Side-chain chemistry at a minibinder interface with a helix-turn-helix domain protein

The site on this target, a helix-turn-helix domain protein from Alphaproteobacteria, presents two kinds of surface. A helix rich in charged residues adjoins a stretch of aliphatic side chains and accessible backbone. A binder spanning both must cover nonpolar surface while compensating the polar groups it removes from water.

Target sequence: MSAPQIIRTPGGEELVVLPRAEYEALVDRADHQAEDADDTAIYDARKAELAAGGVVLPPEVSAAILRGESRLKAIRNWRDETQLHLNFKTGISQGYLSDLESGRRTGTPETIAKLAQALNVPVEWLS

Starting minibinder, 63 residues: MKTLPELVAERLIEAARQGRLSKTPVKIHFLGPREERAVYRILRRLAKKHGIDPSSFYVAFPV

Predicted structure:
């Protein structure tokens, strides 16, 4: 890393001359540090909300969603429910349930409410 | 080779893009506090890159 050149103006100012790549690297590093500080503040605020009693999905459901499962499938499996039994409880066909779990269809609010009730979970887990 | 925070953040981005996240936060309990902060930092950068509202990521880490 070479020392930067310094130029003195007639008004007595000192200007620093850097290769463009070095200047861009410094600016990027400074931006990264500012973003880290903002992220820490947001993270701390979220931790405080949870410490105050915030509701979260169960770890098993969360892991399934991260692996690629839909919310409905993850919750149904967590409740040890089959599509057939859920069909019996709700009247929603197994084909429609399969479409909802694959993302091929979006459930209406009424359908989501029926599923939440049948699975005994808050509707907010499915919405 | 991806770090664990990178993998988690990428999974969250993909879940958000596919509409798999709900209003109730997912819970991630296998990370330490430094890793949790790294996930959030990476997630915000990925969300910005993809034009996703960062507030749409409902993620909870243990207290």
């Amino acid at each position: 890393m070479s020392a930067p050149q310094i130029i003195r103006t007639p008004g007595g100012e000192e200007l620093v001359v850097l290769p463009r790549a070095e200047y861009e690297a410094l600016v990027d590093r400074a931006d990264h540090q500012a973003e880290d500080a903002d992220d820490t503040a947001i993270y701390d605020a979220r931790k405080a909300e949870l410490a105050a009693g915030g509701v979260v999905l169960p770890p098993e459901v969360s892991a399934a969603i991260l692996r690629g499962e839909s919310r409905l499938k993850a919750i149904r499996n967590w409740r040890d429910e089959t599509q057939l039994h859920l069909n019996f409880k709700t009247g929603i066909s197994q084909g429609y349930l399969s479409d909802l779990e694959s993302g091929r269809r979006t459930g209406t609010p009424e359908t989501i409410a029926k599923l939440a009730q049948a699975l005994n979970v808050p509707v907010e887990w499915l919405s | 080779m991806k770090t664990l925070p990178e993998l988690v953040a990428e999974r969250l981005i993909e879940a958000a893009r596919q509409g798999r996240l709900s209003k109730t936060p997912v819970k991630i309990h296998f990370l330490g506090p430094r890793e949790e902060r790294a996930v959030y930092r990476i997630l915000r950068r990925l969300a910005k890159k993809h034009g996703i509202d960062p507030s749409s990521f409902y993620v909870a880490f243990p207290v």

All structures here are computed models of the two proteins together, and every outcome is a prediction drawn from them, not a measurement. Each candidate is made from, and compared with, the best design so far, called the reference.

1. K27V+Y58K is predicted to be beneficial. In the binder's central loop, V27 keeps the lysine's contact with target V56 and its backbone hydrogen bond to S62, and also reaches P59. In the C-terminal tail, position 58 exchanges a marginal contact with target R46 for one with E49. Valine plausibly suits the nonpolar patch, although neither change is isolated. Both are carried forward.

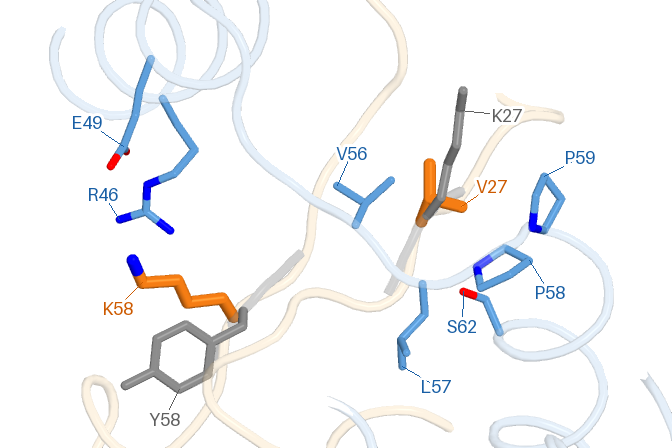
K27V+Y58K near target R46, E49, V56, P59 and S62, with old side chains gray, new ones orange and target residues blue. These views use one predicted model apiece and draw its polar contacts as dashes; some don't hold up in repeat predictions, and the text doesn't count them.

2. T24W+R37K is far inferior by the score. The loop residue T24 rests against target L57 and hydrogen-bonds to the E124 backbone. Tryptophan bonds to the target's V55 backbone instead and spreads over V55, V56, L57, P122 and W125. On binder helix 2, K37 retains target Y43 but loses the salt bridge to D44. Broader contact thus does not guarantee a better design.

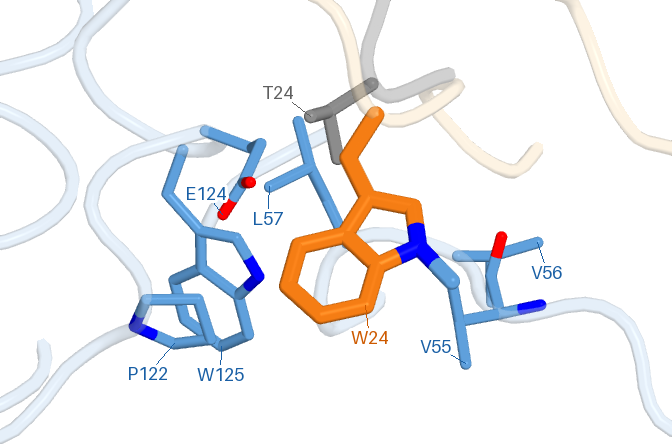
T24W among target V55, V56, L57, P122, E124 and W125.

3. With G19P+E36L, the modelled interaction gets much weaker. In the reference, loop residue G19 grazes target R71, while E36 on helix 2 hydrogen-bonds to target Y43 and pairs with K47. The candidate cannot be placed reliably, so its contacts are unknown. Proline may strain the loop, and leucine cannot make the glutamate's polar bonds.

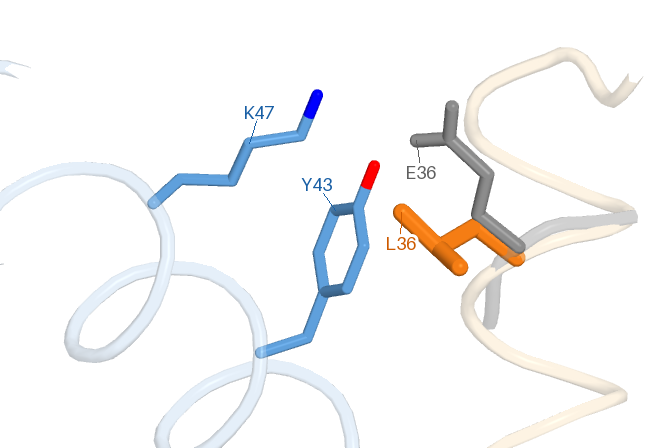
E36L beside target Y43 and K47, with the candidate laid onto the reference pose.

4. P33L, on helix 2, is predicted to be deleterious. Leucine settles against target Y43, which proline only brushes, while binder V63 loses target A51 and several other contacts shift. Proline often favors the start of a helix, so its structural role may outweigh the added packing.

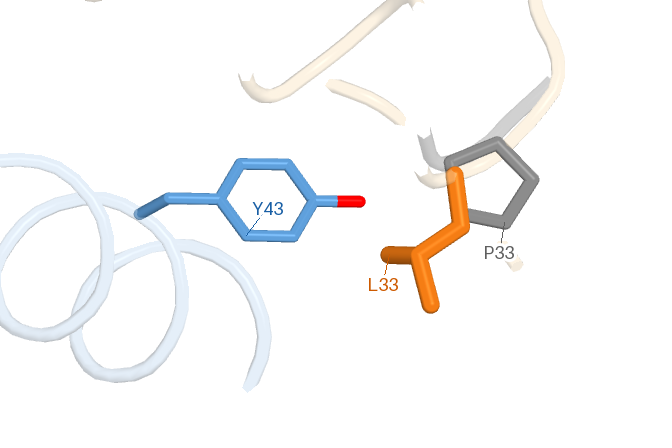
P33L next to target Y43.

5. S22G is predicted to be neutral and is not retained. The loop serine lies against target R71, whereas glycine only skims R71 and S127. This side chain appears to contribute little.

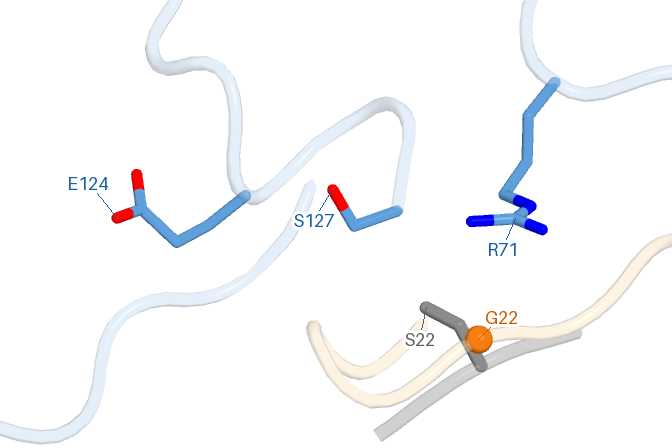
S22G with target R71, E124 and S127.

6. R20M+V63H makes the modelled interaction much weaker. In the loop, M20 stays against target G68 and E69 and keeps its backbone bond to R71, but loses S70 and the arginine's hydrogen bond to the I65 backbone. At the binder's C terminus, H63 trades packing with target A51 for backbone hydrogen bonds to Y43 and K47. The salt bridge from binder E36 to target K47 also disappears. The lost polar bonds are a plausible cause, though either change could be responsible.

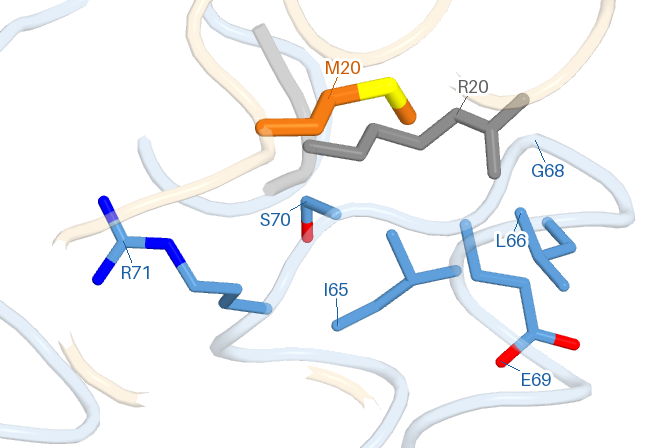
R20M alongside target I65, L66 and G68 through R71.

7. A60W+F61L, in the tail, is inferior by the score. Where alanine scarcely reaches target V56, tryptophan covers L50 and V56. Leucine, however, gives up the contact of F61 with target Y43 and only grazes K47. The aromatic pairing may be worth more than the new packing, or the tryptophan may carry a cost of its own.

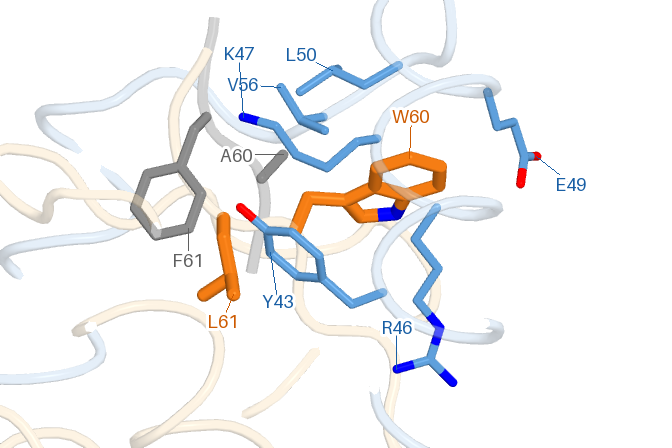
A60W+F61L near target Y43, K47, L50 and V56.

8. L12R+K58R is predicted to be strongly deleterious, and no dependable complex emerges. In the reference, L12 on helix 1 sits against target L66, while K58 hardly meets target E49. The change at 58 conserves charge at a peripheral site, so suspicion falls mainly on placing a charge in the leucine contact.

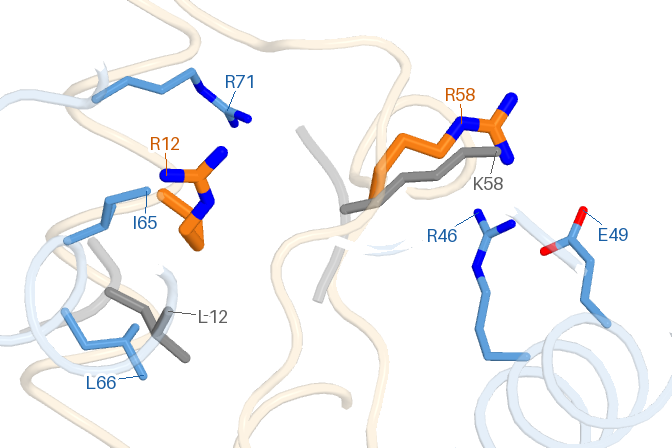
L12R+K58R with target R46, E49, I65, L66 and R71.

9. The modelled interaction gets weaker with V27A+F61K. A27 keeps target V56 and the backbone bond to S62 but no longer reaches P59. K61 leaves target Y43 and finds no stable partner, and the neighboring binder P62 loses its backbone bond to target K47. Both changes remove nonpolar contact, and each may contribute.

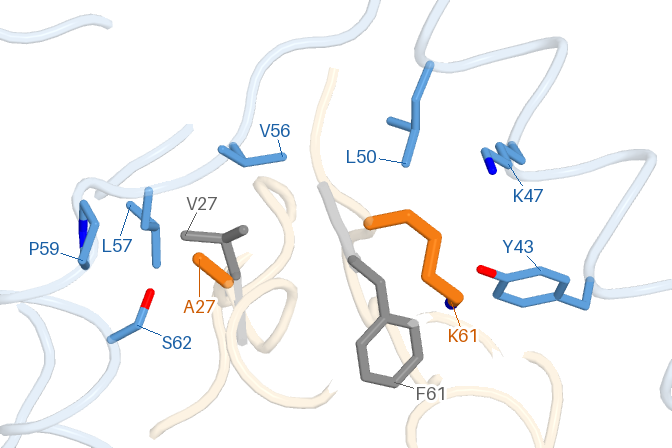
V27A+F61K near target Y43, K47, V56, P59 and S62.

10. By the score, R20Y+V26N is far inferior, and its position on the target is uncertain. In the reference loop, R20 hydrogen-bonds to the target's I65 backbone, and V26 nestles against target S62 and I65. Tyrosine may fail to reproduce the arginine's bond, and asparagine may be too polar for the valine's place.

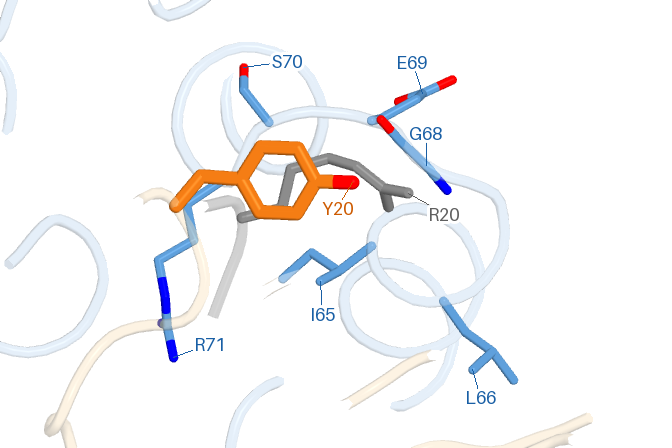
R20Y beside target I65, L66 and G68 through R71.

11. V27F is superior by the score and becomes the reference. Phenylalanine has the same target partners as valine, lying against V56 and P59 with a backbone bond to S62. Elsewhere, binder R11 gains contact with target L66, and binder R45 forms a salt bridge with target E35. The benefit belongs to this single change, perhaps because the ring covers the nonpolar patch more fully.

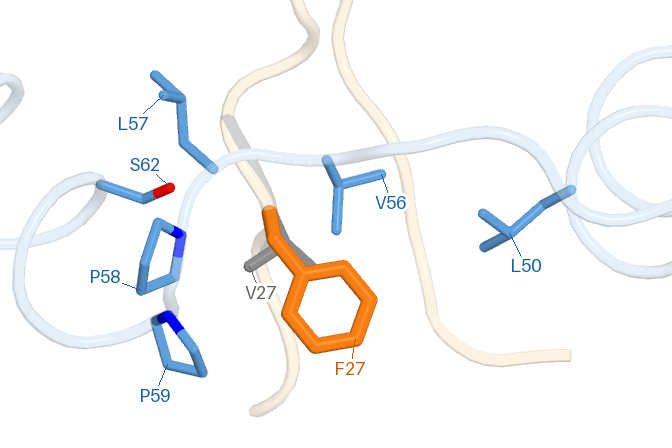
V27F among target L50, V56, L57, P58, P59 and S62.

12. L21V+F27K is predicted to be highly deleterious, with no reliable placement of the binder. Lysine removes the ring that covers target V56 and P59, while the loop residue L21 has only glancing contact with target I65 and R71. The starting design does form a modelled complex with K27, so the contacts do not fully explain a loss this large. A β-branched valine at 21 may also distort the loop.

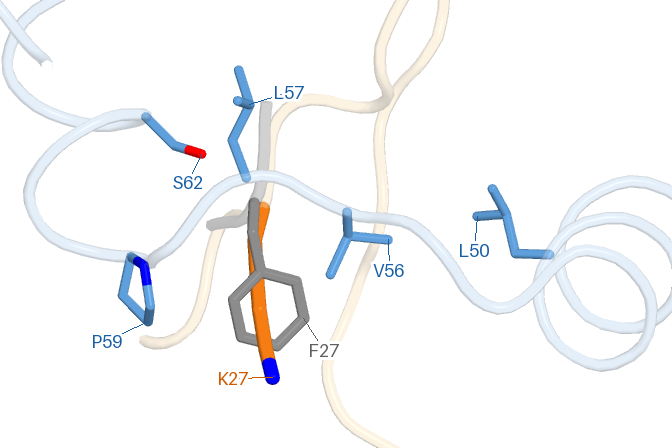
F27K near target L50, V56, L57, P59 and S62.

13. E36L alone weakens the modelled interaction. Leucine still touches target Y43 but forfeits the hydrogen bond to it and the salt bridge to K47, suggesting that nonpolar contact is insufficient here. The loss is smaller than in candidate 3, which hints that G19P adds harm there, although the references differ.

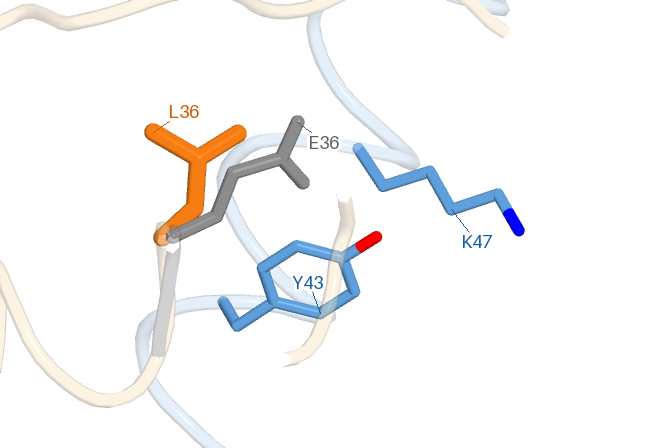
E36L with target Y43 and K47.

14. E36Q is inferior by the score. Glutamine preserves both the packing and the hydrogen bond with target Y43, but cannot form the salt bridge to K47. Binder V63 also loses target L50 and A51. Since both uncharged replacements fare worse, the negative charge is probably what position 36 needs.

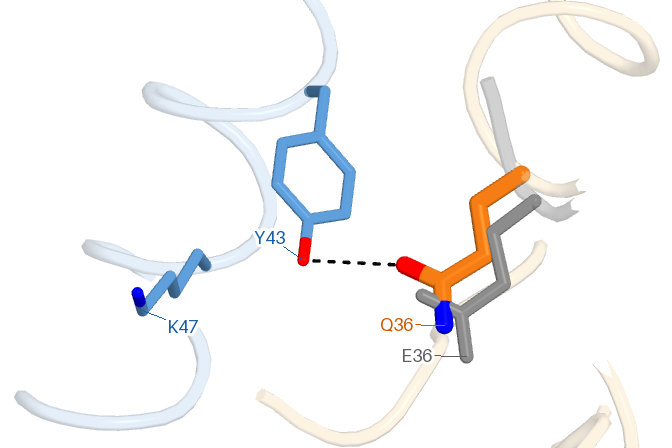
E36Q beside target Y43 and K47.

15. S22G, now in the F27 background, leaves the modelled interaction about as strong as before. Contact with target R71 again dwindles to a light touch on R71 and S127, supporting a minor role for the serine. The reference stands.

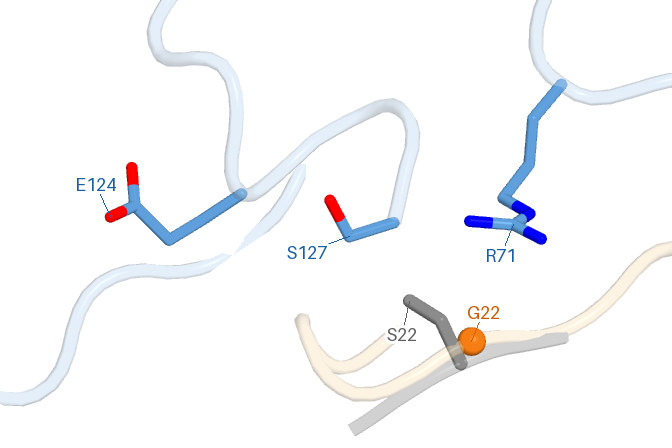
S22G near target R71, E124 and S127.

16. R37K is predicted to be neutral and is not adopted. Lysine remains against target Y43 without the arginine's salt bridge to D44, which therefore seems dispensable. This points to T24W as the likely source of the large loss in candidate 2, allowing for the different reference.

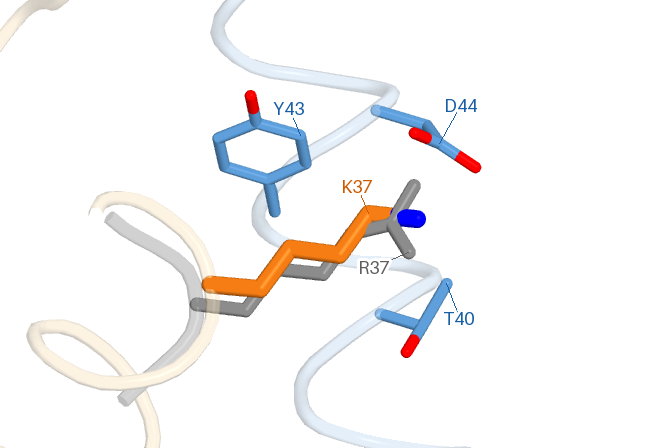
R37K with target T40, Y43 and D44.

The best design is candidate 11, which differs from the start by K27F+Y58K. It is superior to the start by the score, and its interface is modelled with confidence.

Final sequence: MKTLPELVAERLIEAARQGRLSKTPVFIHFLGPREERAVYRILRRLAKKHGIDPSSFKVAFPV

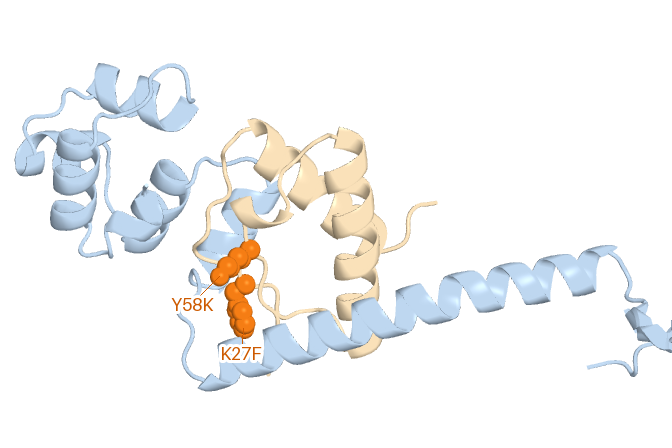
The whole final complex, with the target pale blue, the binder pale orange and the side chains changed by K27F+Y58K as orange spheres.

The predictions favor a binder whose central loop forms backbone hydrogen bonds with target L57, S62 and R71 while covering the nearby nonpolar surface. The clearest preferences are a large hydrophobic side chain at binder position 27, over target V56 and P59, and glutamate at binder position 36, facing target Y43 and K47. Proline is also preferred to leucine at binder position 33.

Paired changes give more tentative support for keeping the binder's hydrogen-bonding R20 and compact T24, nonpolar L12 and V26, aromatic F61, and loop residues G19 and L21. Binder R44 and R45 complement target D39 and E35 but remain untested, whereas position 22 tolerates glycine and position 37 tolerates lysine. The models disfavor neutralizing position 36 and, less certainly, putting polar groups into nonpolar contacts or adding bulk at the expense of an existing hydrogen bond.